# Fitting a minibinder to a Priestia recombinase

How can a small protein cover oily side chains without stranding the charged and polar groups beside them? That is the problem posed by this largely helical site on a recombinase family protein from Priestia. All structures and binding outcomes here are predictions, with no experimental measurements behind them.

Target sequence: MIIGYTRPYSEDENLDKQLQALQPFNCDKIYHEKTNSIKKRVEFDEMVASLQPGDTVVVYKFYCIADSTRHLIELIEYFSDNHVHFVSILDDVDTSTEQGKTFFSTIKRIGEFQHDVISERTKAGLQEAKSKGKSGGRPKKPDYNVHRALDMYWSKNYTIAQITEATGISKTTLYRYLDN

Starting 63-residue binder: MTYEELLAEFRKMTKGQFNGIMDMYRLDVESYEANMDPNVFYARAAYEYSKEVYESAQEIAKE

Here is the predicted structure of the unmutated complex.
Amino acid sequence: MIIGYTRPYSEDENLDKQLQALQPFNCDKIYHEKTNSIKKRVEFDEMVASLQPGDTVVVYKFYCIADSTRHLIELIEYFSDNHVHFVSILDDVDTSTEQGKTFFSTIKRIGEFQHDVISERTKAGLQEAKSKGKSGGRPKKPDYNVHRALDMYWSKNYTIAQITEATGISKTTLYRYLDN
Amino acid sequence: MTYEELLAEFRKMTKGQFNGIMDMYRLDVESYEANMDPNVFYARAAYEYSKEVYESAQEIAKE
Repeated sequence: MIIGYTRPYSEDENLDKQLQALQPFNCDKIYHEKTNSIKKRVEFDEMVASLQPGDTVVVYKFYCIADSTRHLIELIEYFSDNHVHFVSILDDVDTSTEQGKTFFSTIKRIGEFQHDVISERTKAGLQEAKSKGKSGGRPKKPDYNVHRALDMYWSKNYTIAQITEATGISKTTLYRYLDN
Repeated sequence: MTYEELLAEFRKMTKGQFNGIMDMYRLDVESYEANMDPNVFYARAAYEYSKEVYESAQEIAKE
């Protein structure tokens, strides 16, 4: 079956844009949320309970069905595990195609790449602070540029201007973290 | 993944696909801001970095 899902959001509270975009798909059923509540997704829960292998879920944009990047990835993995296809019309994604399947793998890999960059910088920053006898910054993966700015400051090798230029962290923001 | 591999992945994206993922990064930032979560700085950095890489990938493709 081809199943549409809609929910109100600030730019389409009456669902007109979403329904117009769904019309060419000739959906067998369209689930309509009454509110944009994260906690009360009654129509979503009913839709998921009705899904069968080979079904296709169609939405207008990613944010019509997901509230975060992590939520989107988890949802797509759930659909894949249950042999459900996903289409996001304006985002130009169709997971029944090879390109659509690899798109979400690519988004995960990009997130892992960014994680690796921040992880290497966090290890260097904690090691430097430890060798100076200071308690390091946060032990988990914090804001990369803030952590980097704090490391540069405590190294005593950089001026404030050099830190702000290199990290994009404003002087005001930097001093706020230092005074905390 | 290398930076060159990252550029290649962004170059393969359609404009619709790139805009879609940037919308989700924006929602991530807005959520962290609303919760006063210090991870908001990471989310902003991810957003800005991805935008810069995409623009660089598009510039190279024109050559």

Each design mutates the parent sequence, meaning the best binder so far. Mutations always refer to the binder.

## Design 1: M13→R and S50→Y

Is complex formation predicted to be favoured or disfavoured by M13→R with S50→Y?

Result: Strongly disfavoured. In the parent, loop residue M13 touches target F103, and S50 in helix 3 hydrogen-bonds to target Q114. The variant has no reliable placement. Either the new charge or the bulky ring could be responsible.

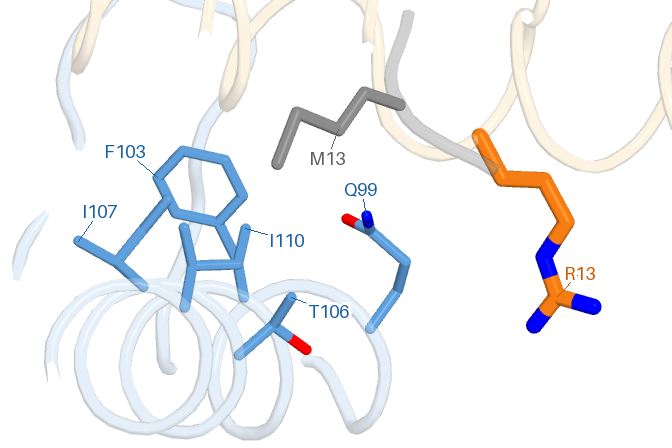
M13→R overlaid on the parent's pose near target F103 and T106, with the old side chain gray, the new orange and target residues blue. Here and below, any dashes link polar atoms that lie close in one sampled model; the text follows the consensus of the predictions, so the two can differ.

## Design 2: A43→L

How should A43→L rank against the parent in predicted binding?

Result: About level, so the parent stays. Alanine in helix 3 makes no lasting contact, whereas leucine reaches target Q114. The binder moves, and its S50 loses the hydrogen bond to that glutamine, so gains and losses may cancel.

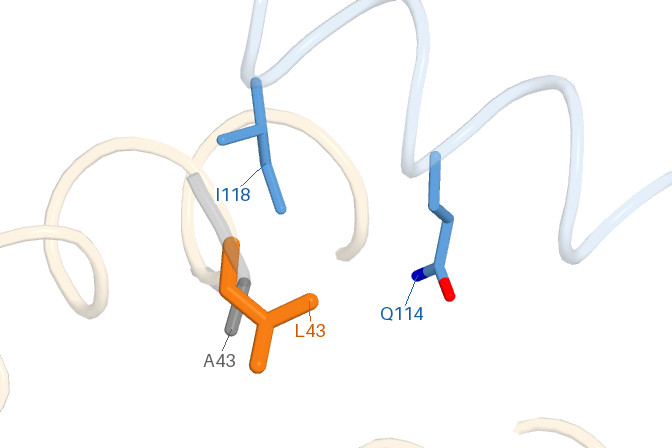
A43→L near target Q114 and I118, with the old binder overlaid on the new pose.

## Design 3: Y3→M and I21→M

Is Y3→M with I21→M a predicted gain, a loss or neutral?

Result: A large gain, and both mutations carry forward. Position 3 in helix 1 only grazes target F113 with either residue. In helix 2, I21 touches target I107, while the longer, flexible methionine also reaches F103. The binder resettles, bringing its Y32 against target N157 and Y158. Better hydrophobic fit is plausible, but this design cannot divide the credit.

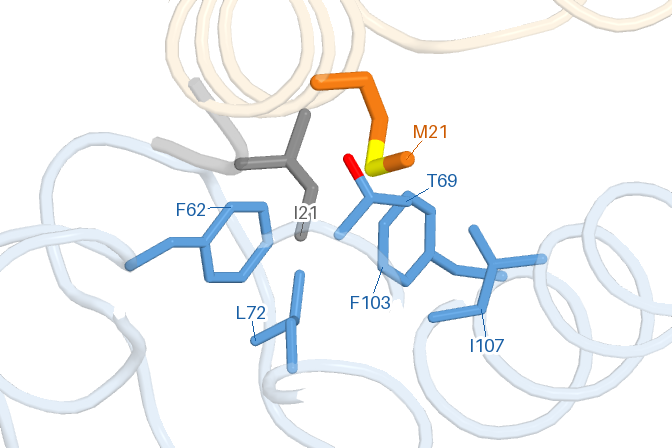
I21→M beside target F103 and I107.

## Design 4: A43→L

On this new parent, does the prediction favour or disfavour A43→L?

Result: Favoured, and leucine joins the parent sequence. Alanine merely brushes target Y158, whereas leucine rests against it. Binder S31 and N35 also gain hydrogen bonds to target S155 and R148. The mutation probably helps now because the changed pose offers it an aromatic partner.

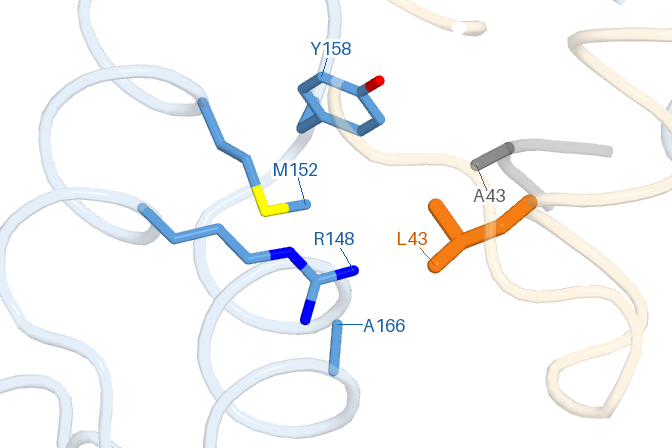
A43→L near target M152 and Y158.

## Design 5: M21→I

Where should M21→I rank against the parent in modelled binding?

Result: Far below, and it is dropped. Isoleucine still touches target F103 and I107, but the binder shifts and its S31 loses hydrogen bonds to target S155 and N157. Methionine's unbranched shape seems to matter beyond its greasiness.

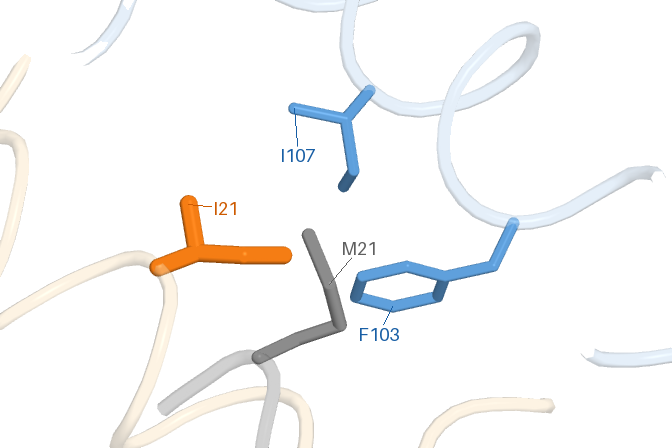
M21→I beside target F103 and I107, with the old binder overlaid on the new pose.

## Design 6: L27→V

Should L27→V be labelled a predicted gain, a loss or neutral?

Result: A large loss. Leucine in helix 2 skims target Y63, A66 and D67, and valine skims Y63, D67 and S68. Such light contacts explain little. Valine's lower helix propensity might contribute to the altered pose, which separates binder M21 from target F103.

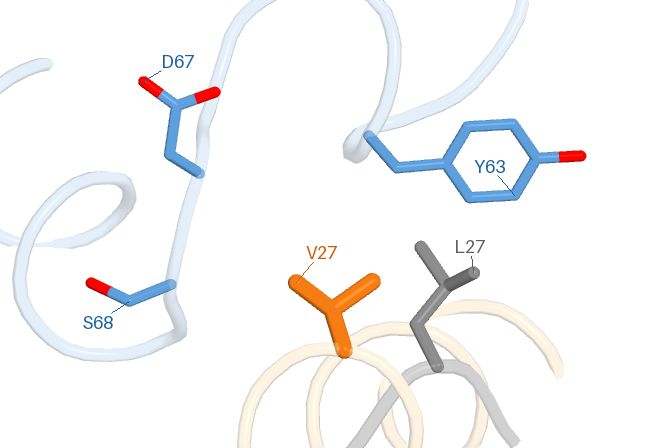
L27→V near target Y63, D67 and S68, with the old binder overlaid on the new pose.

## Design 7: Q17→W

Is the modelled complex favoured or disfavoured by Q17→W?

Result: Strongly disfavoured. Glutamine in helix 2 hydrogen-bonds to the backbone of target D91 and D92 and lies against F103. Tryptophan preserves these contacts and adds target V93, Q99 and T102. However, binder M1 and L6 leave target I110, suggesting that the large ring is accommodated at the expense of packing elsewhere.

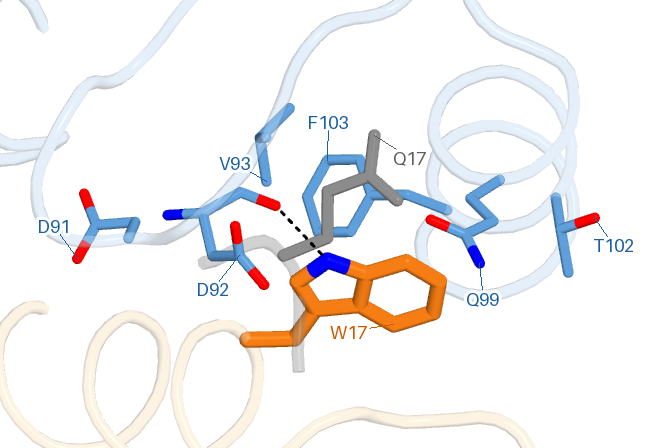
Q17→W among target D91, D92, V93 and F103.

## Design 8: M21→I and F41→L

How should M21→I with F41→L rank against the parent in predicted binding?

Result: Far below. F41 in helix 3 lies against target T122, G125, L126, A129 and G137, while leucine finds no steady partner. I21 keeps target F103 and I107 and adds F62. Since M21→I is already costly alone, the leucine's share is uncertain.

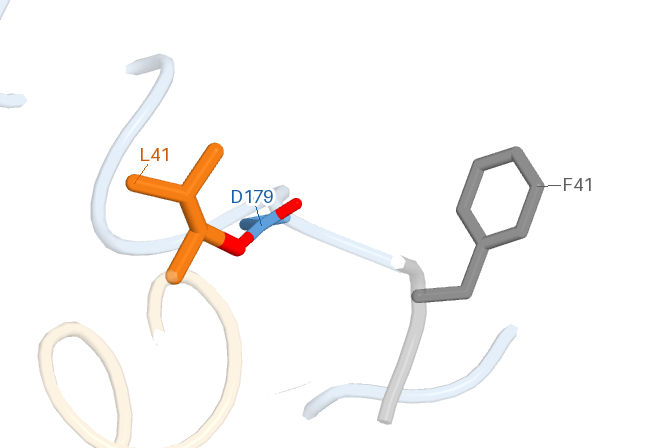
F41→L with target D179, the old binder overlaid on the new pose.

## Design 9: S31→D and F41→L

Does S31→D with F41→L count as a computed gain, a loss or neutral?

Result: A large loss. Serine in helix 2 hydrogen-bonds to target S155 and N157. Aspartate, charged and unable to donate a side-chain hydrogen bond, holds neither. L41 again loses the ring's contacts, so either mutation could be responsible.

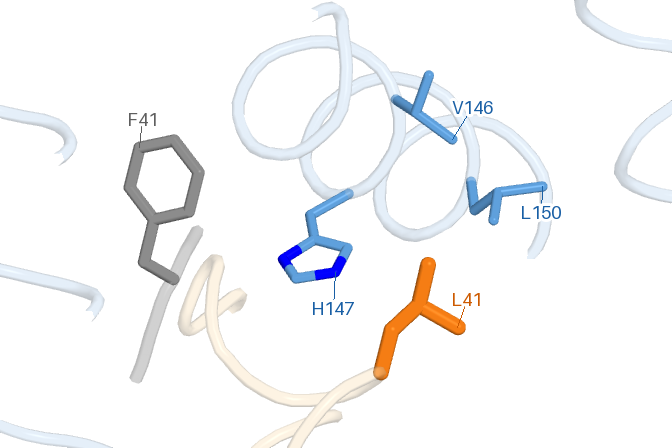
F41→L with target V146, H147 and L150, the old binder overlaid on the new pose.

## Design 10: M3→Y and F41→L

Is binding predicted to be favoured or disfavoured by M3→Y with F41→L?

Result: Strongly disfavoured. The parent's M3 now leans on target F113, a contact tyrosine fails to keep. L41 again lacks a partner in a displaced binder. It is a recurring suspect, but these pairings do not isolate it.

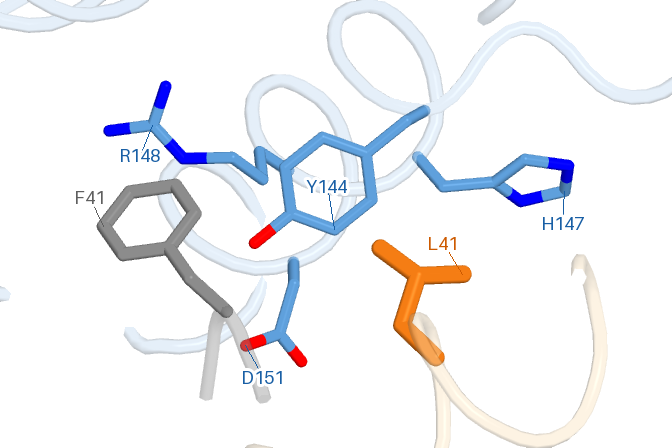
F41→L with target Y144, H147 and R148, the old binder overlaid on the new pose.

## Design 11: G20→K

Where should G20→K rank against the parent in computed binding?

Result: Far below. Glycine in helix 2 sits just within reach of target F62 and D91. Lysine might seem a partner for that aspartate, yet no dependable pose emerges. There is probably too little room for a long side chain.

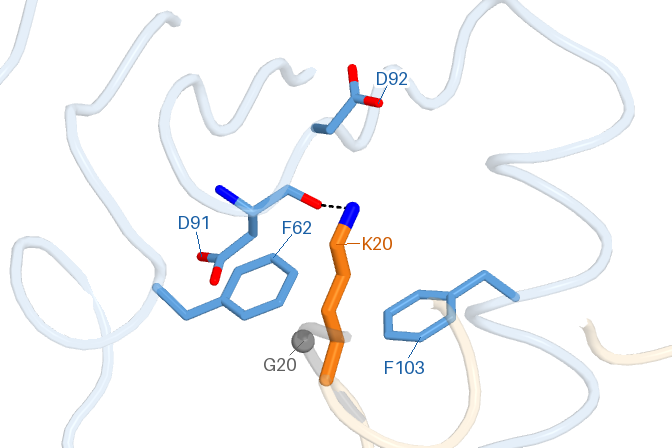
G20→K near target F62 and D91.

## Design 12: Y32→L and F41→G

Is Y32→L with F41→G a predicted gain, a loss or neutral?

Result: Neutral, so the parent stays. Leucine in helix 2 loses tyrosine's hydrogen bond to target N157 but remains against N157 and Y158. G41 retains only a faint touch on target T122. The F41 ring thus looks dispensable in this pairing, so its absence alone may not explain the F41→L outcomes.

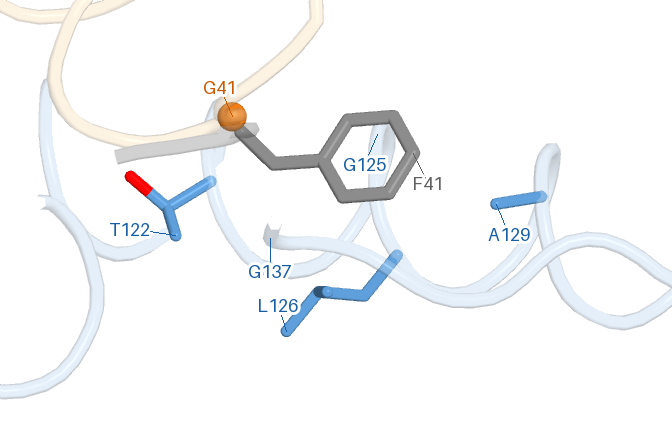
F41→G beside target T122, G125, L126 and A129.

## Design 13: M1→F

Does the prediction favour or disfavour complex formation with M1→F?

Result: Strongly disfavoured. Both N-terminal residues touch target R109, I110 and F113, so local contacts offer no clear explanation. The rigid ring may force the accompanying shift, in which binder M3 leaves target F113 and binder M21 leaves target F103.

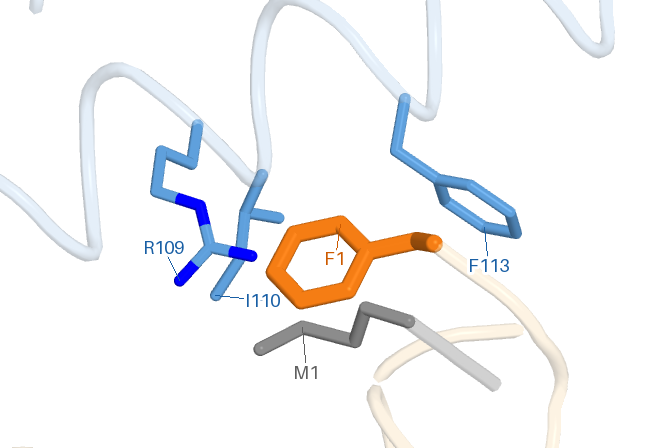
M1→F beside target R109, I110 and F113.

## Design 14: Y49→D

How should Y49→D rank against the parent in predicted binding?

Result: Far below. Tyrosine in helix 3 covers target F113, Q114, V117 and I118. Aspartate keeps V117 and forms a salt bridge with target R121. That charge pair apparently cannot repay the lost coverage of a mostly hydrophobic patch.

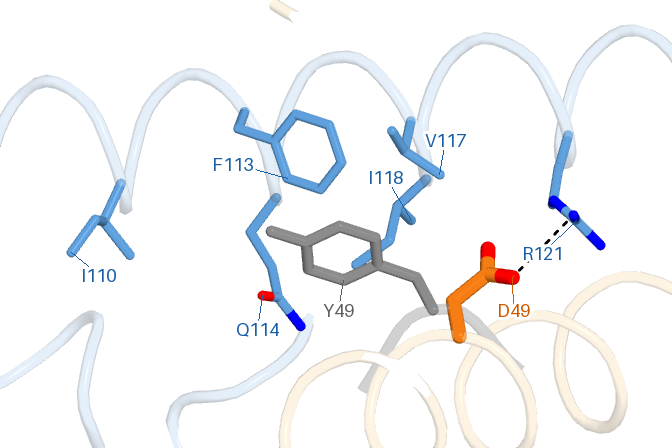
Y49→D among target F113, V117, I118 and R121.

## Design 15: M13→F and Y32→K

Should M13→F with Y32→K be labelled a modelled gain, a loss or neutral?

Result: A large loss. F13 keeps methionine's contact with target F103 and adds T106, while K32 abandons target N157 and Y158. Since leucine holds those contacts, position 32 may prefer an uncharged side chain, though F13 could also drive the decline.

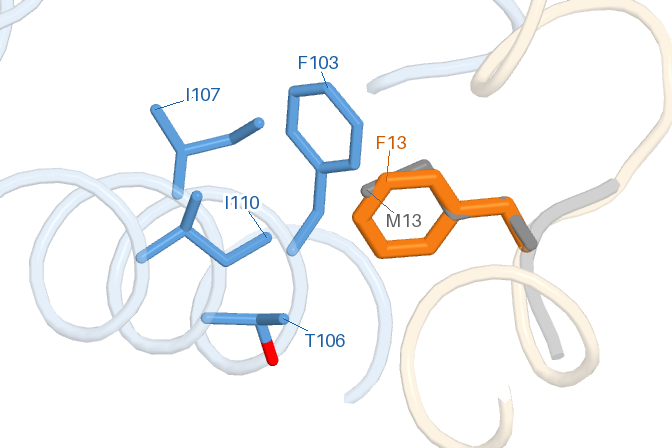
M13→F near target F103 and T106.

## What this target wants

Design 4 is best overall, carrying Y3→M, I21→M and A43→L. Its predicted binding is far better than the starting binder's, with a confidently modelled interface.

Final sequence: MTMEELLAEFRKMTKGQFNGMMDMYRLDVESYEANMDPNVFYLRAAYEYSKEVYESAQEIAKE

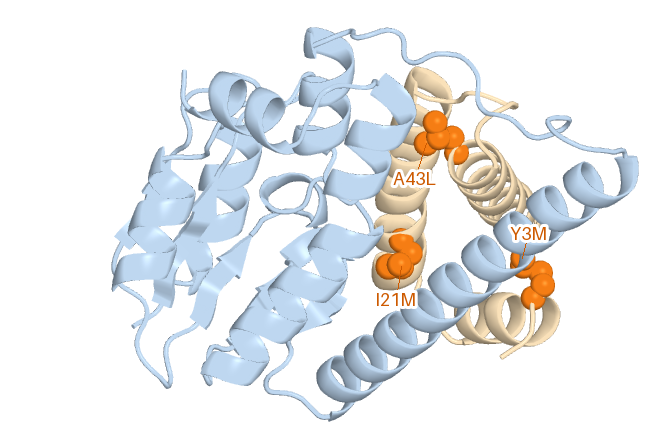
The final complex, with the target pale blue, the binder pale orange and side chains changed from the start as orange spheres.

The predictions favour well-fitted hydrophobic contacts: binder M21 against target F103 and I107, L43 against target Y158, Y49 over target F113 to I118, and flexible M1 near target I110. They also favour keeping glycine at binder position 20, glutamine at 17 and leucine at 27.

Binder M24 against target F62 and L72, and the salt bridges from binder E9, D23 and E52 to target R109, K61 and R121, support the modelled interface but are untested. Evidence for binder M3, M13, S31, Y32 and F41 comes only from paired mutations.

The predictions argue against branching at binder position 21, large rings at 1 and 17, lysine at 20 and aspartate at 49. An added local contact is no assurance of stronger predicted binding, particularly when the rest of the binder moves.